# Fitting an antibody to an Mrr domain

How does an antibody grip a surface where flexible lysines and polar asparagines lie beside aromatic rings? Charged and polar groups give up water reluctantly, while rings tend to favor cover, and a binder has to accommodate both. The site here poses that problem, mostly on loops of a Thermococcus protein containing a type IV restriction endonuclease Mrr domain.

Target sequence: MEGFKIKIKALTNEIIEISEMMGFKAVKELFTRDGARIDLAILKENEKILAIEFENSYKWIKQRVLYNAIKAHRDGFNRLWIVYPFNNKPLKNSWVGSFIEELGVEIEVVHPKEIGKKLKEFLKSL

Starting antibody Fv: VH: QVQLVQSGAEVKKPGASVKVSCKAFGYTFTKYYMHWVRQAPGQGLEWVGWIDPEDGKTRYAQKFQGRVTMTRDTSISTAYMELSRLRSDDTAVYYCARALEGDSPLLGSWGQGTMVTVSS VL: DIQMTQSPSSVSASVGDRVTIACQASQYIYDGLNWYQQRPGKAPQLLIYAADSLASGVPSRFSGSGSGTDFTLTINSLQPEDFATYYCQQGSDYPLTFGGGTKLEIK

The predicted pose of the binder on its target:
């Protein structure tokens, strides 16, 4: 329990458990048609509900977020969460955020400590 | 060229308040967080907090919560830090520093500093 | 709060020397470690961000390394203008915190 490093495996397991308890399917490392991977996808039947990508560095974060949004968009997701352990907001005052919204992808940056509560609230709202 | 110009040195008595200004030049003021960092004479750097000039939201280090107020006036591209109930250990140079990118925790451009001296 | 421990607190070196400064975080901070240079009487300036990326205009003789909790700043071929105090800073969590500084003095 020392420190606040949050292991991606533990987060992934938490997300899967929450999703399945609430009647959704969670898929790790979902392959896209063009050979890319989405870290974690939440589905209901065949509907694509939420794409989740883990980012643990603020180096190149805007470029990586843009790439993740393009992957989500091309695979038919309209909602993307970036799980990001720093407190800055990489999309603030950036054309990247505006461009992603023009693509029709609702994007949010979510801290690892908040993912469980936020996911429960989101899935209940569906 | 990004430039941050701070108000001049201040001498205050314990219990008073001080308000330091930081005028920004050469960039869109509302696009970048403004941080405040202080440095006591001969000592290291201590983060005080930030303000988002776009909406006026702030975050303060717990040590200063209740005594510091950060504000801005977007019409003149100026950020302010007010520290109240001054004590002698508040004697320091106070710097404003612009985030390198948007809200990043990277302090890219710094003002020249404002010396605040608190003495009886 | 994340405490940053910097060592040494001071170092004396000659022009042309290689100097290494260490910084240790009390908690895991990923690559969220930044380095600042402060020349006497001047404001600090960003030198390195995200552990190993040089800020714009910083000479290539400066380099950074590390991740997690242990980080280093290296100055290769020390120049007279490198006489300054160096601070590490973590940007991973609030409050932002700095190391105690390393004063680099030229013999």
């Amino acid at each position: 329990m020392e420190g606040f490093k949050i292991k991606i495996k533990a987060l992934t397991n938490e997300i899967i458990e929450i999703s399945e308890m609430m009647g959704f399917k969670a898929v790790k490392e979902l392959f896209t048609r063009d050979g890319a991977r989405i870290d974690l996808a939440i589905l209901k039947e065949n509907e694509k509900i939420l794409a989740i990508e883990f980012e643990n560095s603020y180096k190149w974060i805007k470029q990586r977020v843009l790439y993740n949004a393009i992957k989500a968009h091309r695979d038919g997701f309209n909602r993307l969460w970036i799980v990001y352990p720093f407190n800055n907001k990489p999309l603030k005052n950036s054309w990247v955020g505006s461009f992603i919204e023009e693509l029709g992808v609702e994007i949010e940056v979510v801290h690892p400590k908040e993912i469980g509560k936020k996911l429960k609230e989101f899935l209940k709202s569906l | 060229q990004v430039q941050l110009v701070q108000s001049g040195a201040e001498v205050k008595k314990p219990g008073a308040s001080v308000k330091v200004s930081c005028k920004a030049f050469g960039y869109t003021f509302t696009k970048y967080y403004m941080h405040w960092v202080r440095q006591a004479p001969g000592q290291g750097l201590e983060w005080v907090g930030w303000i988002d000039p776009e909406d006026g939201k702030t975050r303060y280090a717990q040590k200063f919560q209740g005594r510091v107020t950060m504000t801005r006036d977007t019409s003149i591209s100026t950020a302010y830090m007010e520290l109240s109930r001054l004590r002698s250990d508040d004697t320091a140079v106070y710097y404003c520093a612009r985030a390198l990118e948007g809200d990043s925790p990277l302090l890219g451009s710094w003002g020249q500093g404002t010396m605040v001296t608190v003495s009886s | 709060d994340i405490q940053m421990t910097q060592s040494p607190s001071s170092v004396s070196a000659s022009v042309g020397d290689r100097v290494t400064i260490a910084c240790q975080a009390s908690q895991y901070i990923y690559d969220g470690l930044n380095w600042y240079q402060q020349r006497p009487g001047k404001a600090p300036q960003l030198l390195i961000y995200a552990a190993d990326s040089l800020a714009s205009g910083v000479p290539s003789r400066f380099s950074g390394s590390g991740s997690g909790t242990d980080f280093t700043l290296t100055i290769n071929s020390l120049q007279p203008e490198d006489f300054a105090t160096y601070y590490c800073q973590q940007g991973s969590d609030y409050p932002l915190t700095f190391g105690g500084g390393t004063k680099l003095e030229i013999k």

All structures and binding outcomes here are computed predictions, and none is an experimental measurement. HC and LC mark the antibody's heavy and light chain residues, and unmarked residues belong to the target. Numbering runs sequentially along each chain. Each variant is made from, and compared with, the best design so far, called the baseline.

## The loops around Y58 and F86

Which way does predicted affinity move with LC G91Q, LC D93N and LC Y94F? Sharply downward. In the baseline's CDR-L3, LC G91 grazes Y58 and F86, LC D93 hydrogen-bonds to N87, and LC Y94 rests against N87. The variant cannot be placed reliably on the target, so a poorly fitting glutamine and disturbed contacts with N87 both remain possible causes. The starting design stays.

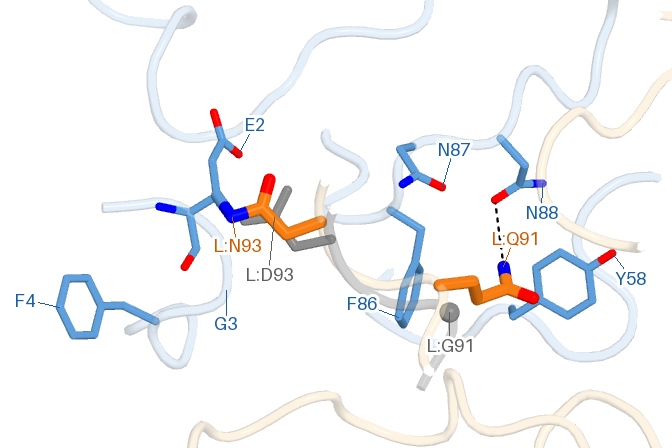
LC G91Q and LC D93N near Y58, F86 and N87, with old side chains gray, new ones orange and target residues blue. Dashes in these pictures mark polar contacts in a single prediction; the description keeps to bonds found in a majority of the models.

Up, down or flat: predicted binding after HC L106V and LC D31E? Up by a wide margin, and this becomes the baseline. In CDR-H3, the smaller HC V106 lies against Y58 as the leucine did. In CDR-L1, LC E31 still touches S57 but exchanges the aspartate's hydrogen bond there for a backbone-to-backbone bond with N56. Elsewhere, the salt bridge from HC E54 to K92 disappears, as does the packing of HC K31 against N93 and HC D103 against K89. These contacts do not readily explain so large a gain, and neither replacement can claim it alone.

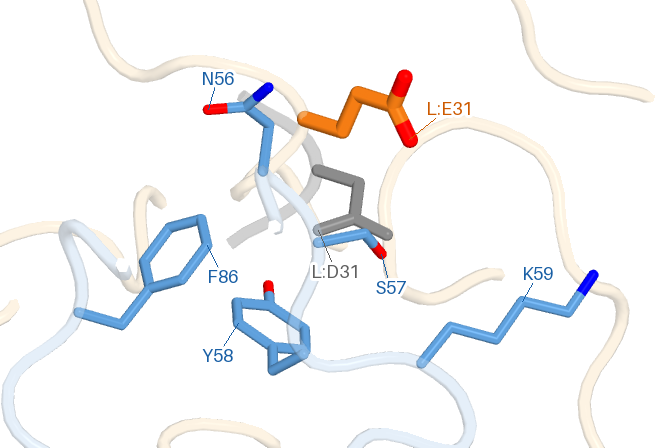
LC D31E beside N56, S57 and Y58.

True or false: the variant with HC E54S and LC G91V is predicted to bind less tightly than the baseline? False; the two are roughly equal, and the baseline stays. In CDR-H2, HC S54 only brushes N93, as the glutamate did. LC V91 reaches Y58 more fully than glycine, and the backbone of LC A50 gains a hydrogen bond to Y58, but LC S92 loses its contact with F86. Gains and losses may cancel.

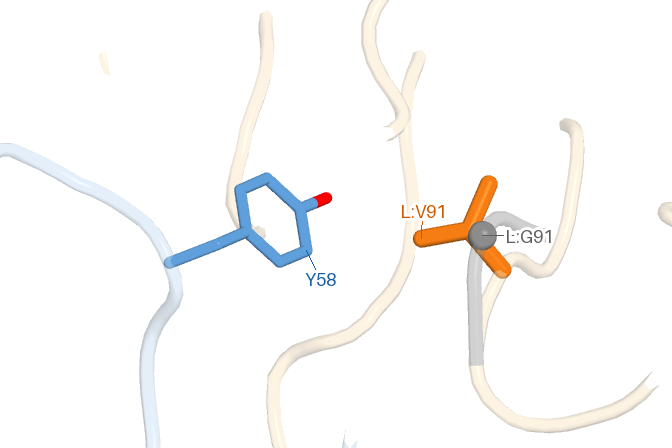
LC G91V beside Y58.

What do LC G91F and LC S92F do to predicted affinity? They raise it, and both are carried forward. LC F91 lies against Y58 and F86, which glycine hardly reached, while LC F92 extends the serine's contact with F86 to include P85. Covering these rings with nonpolar side chains plausibly helps, although the wider interface shifts too. Salt bridges form from HC E54 to K92 and from HC E101 to K62, while the hydrogen bonds from LC N34 to Y58 and from the LC E31 backbone to N56 are lost.

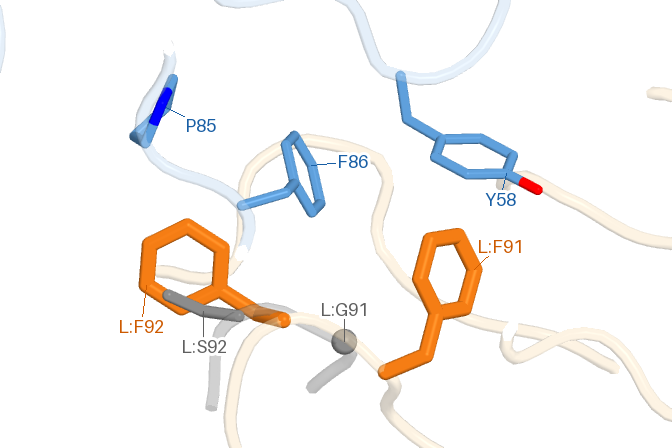
LC G91F and LC S92F with Y58, P85 and F86.

## CDR-L1 and the heavy chain loops

Do HC D103G and LC Y30E reduce predicted affinity? Yes, so neither is kept. In CDR-H3, HC G103 still hydrogen-bonds to the K89 backbone but lacks the aspartate's packing against N88 and K89. LC E30 bonds to the backbone of F4, abandoning the tyrosine's seat on N56, P85 and F86. New contacts elsewhere, including a salt bridge from LC D93 to K113, apparently fail to repay the lost packing.

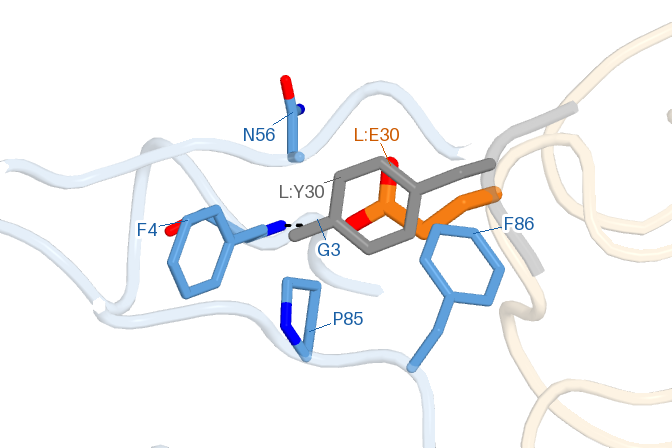
LC Y30E with F4, N56, P85 and F86.

Where does modelled affinity go with LC Y28F, LC Y30T and LC S53D? Far downward. In the baseline, LC Y28 skims M1 and F4, LC Y30 covers N56, P85 and F86, and LC S53 in CDR-L2 hydrogen-bonds to K59. No dependable arrangement emerges for the variant. Threonine is probably too short to fill the tyrosine's place, though the other replacements may contribute.

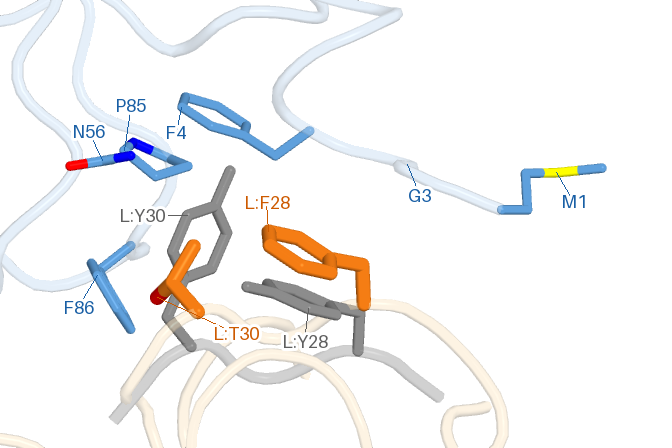
LC Y30T and LC Y28F with M1, F4, N56, P85 and F86.

Is predicted binding up, down or flat after HC Y33A and HC E54T? About flat, so the baseline is unchanged. Alanine removes the contact between HC Y33, in CDR-H1, and K92. Threonine gives up the salt bridge from HC E54 to K92 and reduces its hydrogen bond with N93 to a passing touch. These contacts seem dispensable here, perhaps because water replaces them at little cost.

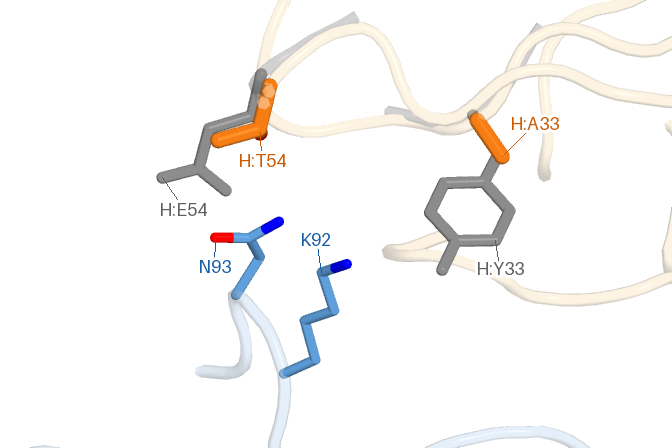
HC E54T and HC Y33A beside K92 and N93.

True or false: LC Y30F with LC G32L weakens predicted binding? True, and greatly. Phenylalanine keeps the ring that LC Y30 sets against N56, P85 and F86, losing only the hydroxyl. Leucine adds bulk in CDR-L1, where LC G32 just reaches F86. The variant's position is uncertain, so crowding is a reasonable guess, but the missing hydroxyl cannot be ruled out.

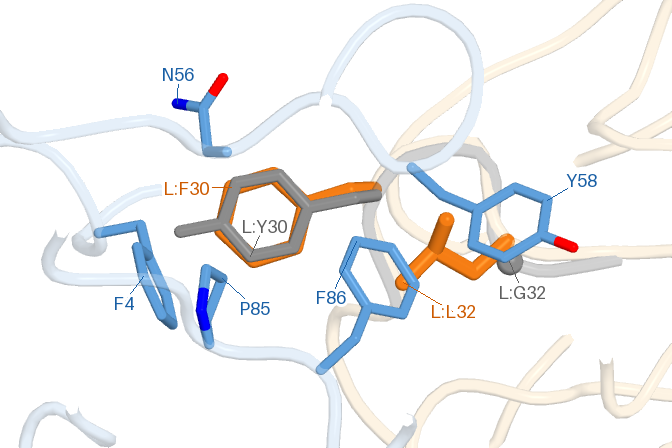
LC Y30F and LC G32L, overlaid on the baseline's pose, with N56, Y58, P85 and F86.

## CDR-L3 and the heavy chain's charges

What happens to computed affinity with HC G108D and LC F91Y? It falls steeply. HC D108 in CDR-H3 has no lasting target contact, just like the glycine, and LC Y91 meets Y58 and F86, just like the phenylalanine. The contacts therefore leave the loss unexplained. An awkwardly buried hydroxyl or an altered CDR-H3 shape could be responsible.

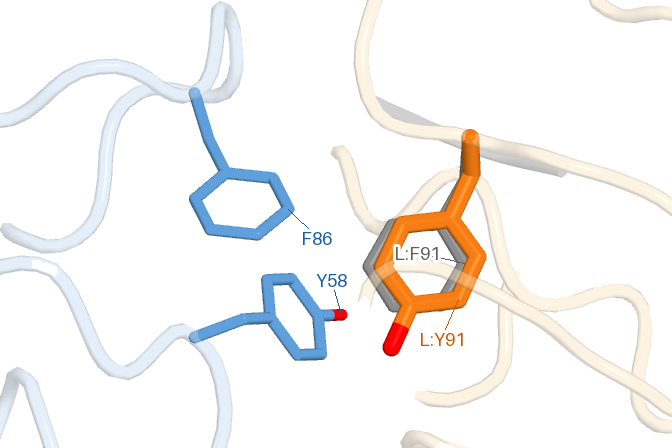
LC F91Y with Y58 and F86.

Do HC K57E, LC E31D and LC F91G reduce predicted affinity? No, they raise it, and this variant becomes the baseline. HC K57 in CDR-H2 holds a positive charge close to K89, whereas HC E57 forms salt bridges with K89 and K92. The light chain replacements restore starting residues: LC D31 regains its hydrogen bond to S57, giving up the glutamate's bonds to the Y58 and K59 backbone, and LC G91 largely lets go of Y58 and F86.

Nearby, HC D55 takes over from HC E54 in pairing with K92, HC D103 takes over from HC E101 at K62, and HC D52 gains a hydrogen bond to N93. Turning repulsion into attraction is an appealing explanation, but no variant tests it alone.

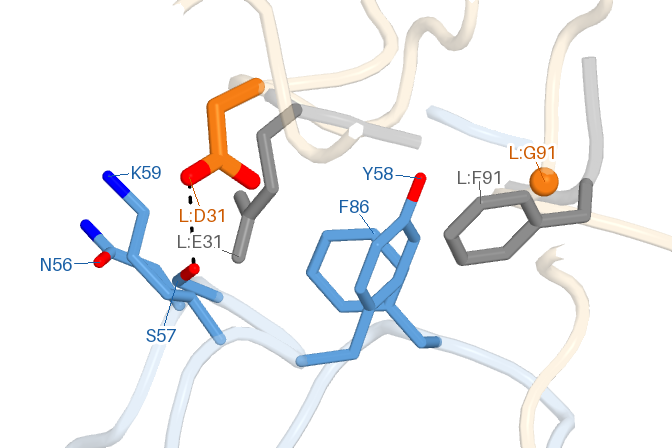
LC E31D and LC F91G with S57, Y58, K59 and F86.

## Around LC G32 and the target's lysines

In which direction do LC Y28H and LC G32I move predicted affinity? Steeply downward. LC Y28 now rests on K5, and LC G32 sits at the edge of Y58 and F86. The variant has no trustworthy placement to compare. Histidine offers the lysine a smaller ring, while branched isoleucine may not fit where glycine does.

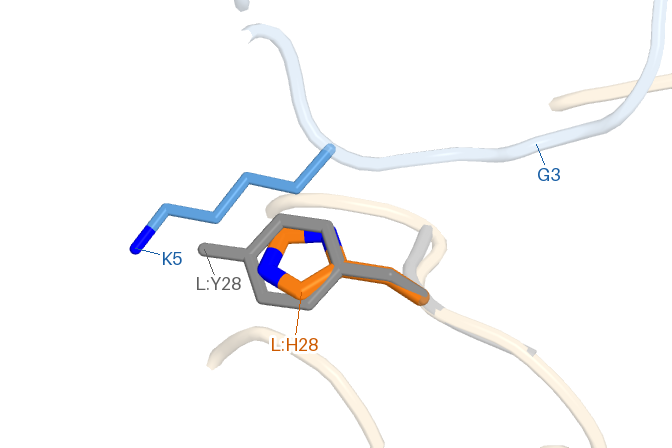
LC Y28H, overlaid on the baseline's pose, with G3 and K5.

Up, down or flat: expected binding with HC D103Y, LC G32L and LC Y94T? Far down. HC D103 pairs with K62 and hydrogen-bonds to N88 and the K89 backbone, a role that a large neutral ring is unlikely to fill. Threonine removes the ring that LC Y94 lays against N87, and leucine again enlarges LC G32. With the variant's contacts unresolved, any of these could matter.

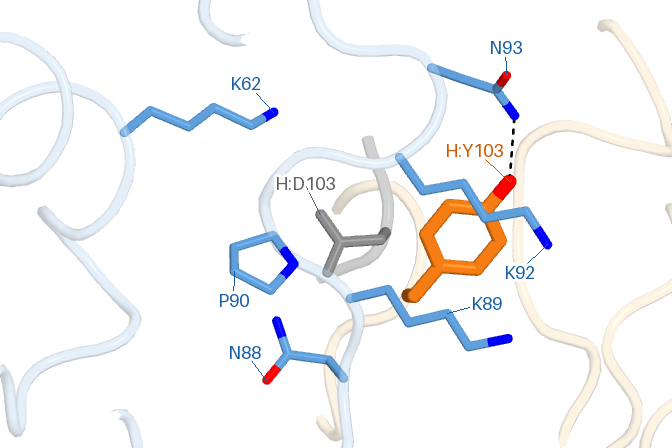
HC D103Y with K62, N88, K89 and K92.

True or false: the variant with HC D55E and LC G32D is modelled to bind less tightly? True, by a large margin. Glutamate keeps the charge that HC D55 presents to K92 but lengthens its reach. LC D32 would put a charge where glycine borders Y58 and F86, possibly at a cost in both room and hydration. The modelled complex is too uncertain to confirm either effect.

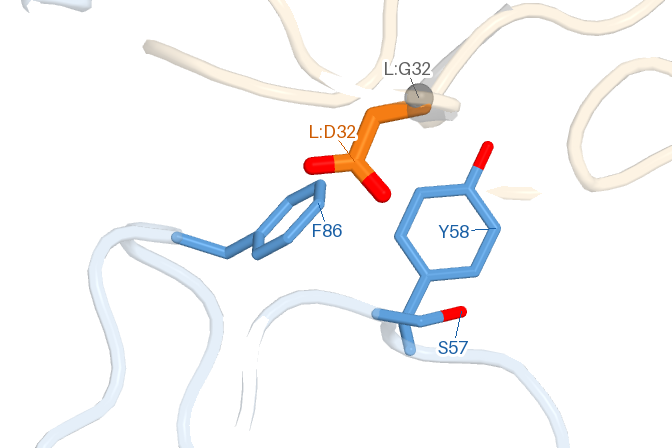
LC G32D, overlaid on the baseline's pose, with S57, Y58 and F86.

What do HC D55Y and LC G32R do to expected affinity? They greatly reduce it. Tyrosine cannot keep the salt bridge from HC D55 to K92, and arginine brings a long charged chain to the glycine's spot by Y58 and F86. Again, no clear binding geometry emerges. Nonpolar, acidic and basic replacements of LC G32 all accompany large losses, which suggests a need for glycine's small size or backbone freedom, although each comes with other changes.

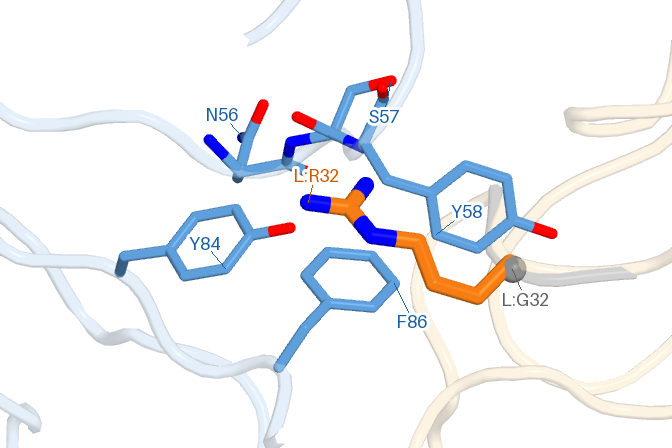
LC G32R, overlaid on the baseline's pose, with N56, Y58, Y84 and F86.

## CDR-H3 and its light chain partners

Do HC D103Y, LC Y28V and LC Y30V lower predicted affinity? Yes, severely. The variant loses the acid facing K62, the LC Y28 ring on K5, and the LC Y30 side chain that touches I6, N56, P85 and F86 while hydrogen-bonding to the I6 backbone. Its own contacts cannot be read with confidence, but valines seem too small to cover the same ground.

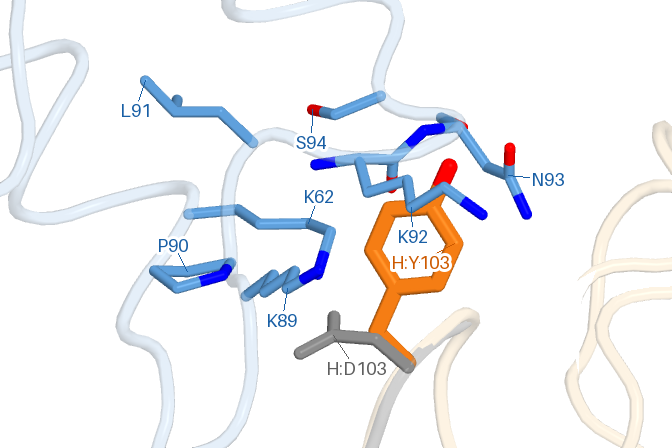
HC D103Y, overlaid on the baseline's pose, with K62, K89, P90 and K92.

Which way does computed affinity move with HC D103L and LC Y49F? Downward. In the framework, LC F49 grazes K59 just as the tyrosine does. HC L103, however, makes no persistent target contact, whereas aspartate engages K62, N88 and K89. Leucine has a similar branched shape without the charge or hydrogen-bonding groups, so the loss of that polar network is the likelier cause.

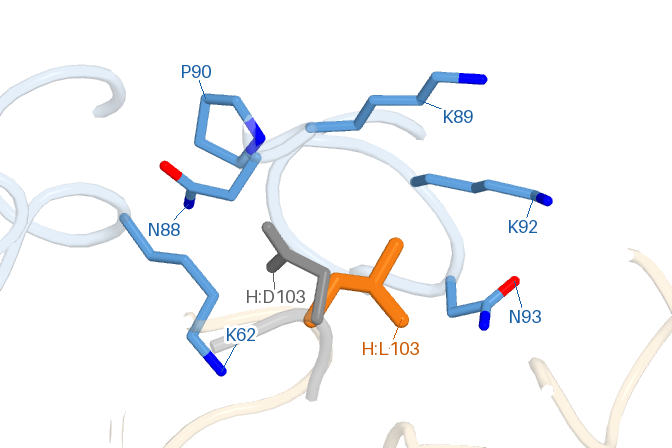
HC D103L with K62, N88 and K89.

Is modelled binding up, down or flat after HC D103K and LC A50W? Down by a great deal. Lysine reverses the charge that HC D103 offers K62, and tryptophan replaces the small LC A50, which fits against Y58 and K59 from CDR-L2. Repulsion and crowding are both plausible, but the variant finds no reliable position in which to check them.

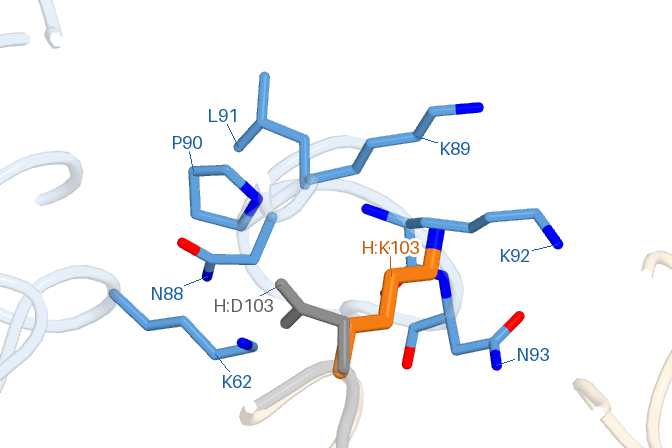
HC D103K, overlaid on the baseline's pose, with K62, N88, K89 and K92.

## The whole interface

The best design overall differs from the start by HC K57E, HC L106V and LC S92F. It is predicted to bind far better than the start, with a confidently modelled interface.

Its sequence: VH: QVQLVQSGAEVKKPGASVKVSCKAFGYTFTKYYMHWVRQAPGQGLEWVGWIDPEDGETRYAQKFQGRVTMTRDTSISTAYMELSRLRSDDTAVYYCARALEGDSPVLGSWGQGTMVTVSS VL: DIQMTQSPSSVSASVGDRVTIACQASQYIYDGLNWYQQRPGKAPQLLIYAADSLASGVPSRFSGSGSGTDFTLTINSLQPEDFATYYCQQGFDYPLTFGGGTKLEIK

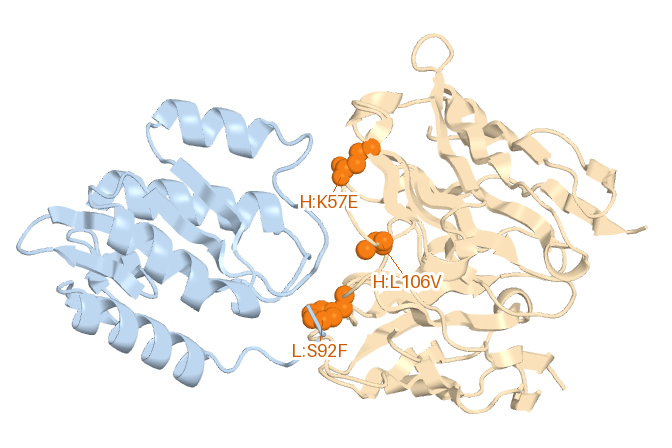
The final complex, with the target pale blue, the antibody pale orange and side chains that differ from the start as orange spheres.

So what does this target want? Every variant combines replacements, so lessons about single positions remain inferences. The predictions favor acids facing the lysines: HC D103 at K62, HC E57 at K89 and K92, HC D52 and HC D55 at K92, and LC D52 at K59. They also favor aromatic cover for P85 and F86 from LC Y30 and LC F92, with compact nonpolar residues against Y58 at HC P105, HC V106 and LC A50. Hydrogen bonds from LC D31 to S57, LC N34 to Y58 and LC D93 to N87 round out the fit.

Some positions appear flexible: HC Y33 and HC E54 can change together with little predicted effect, and improved variants carry either LC G91 or LC F91. The predictions argue against a polar side chain at that light chain position, any side chain in place of LC G32, giving up the tyrosine at LC Y30 or the acid at HC D103, and placing positive charge beside the target's lysines.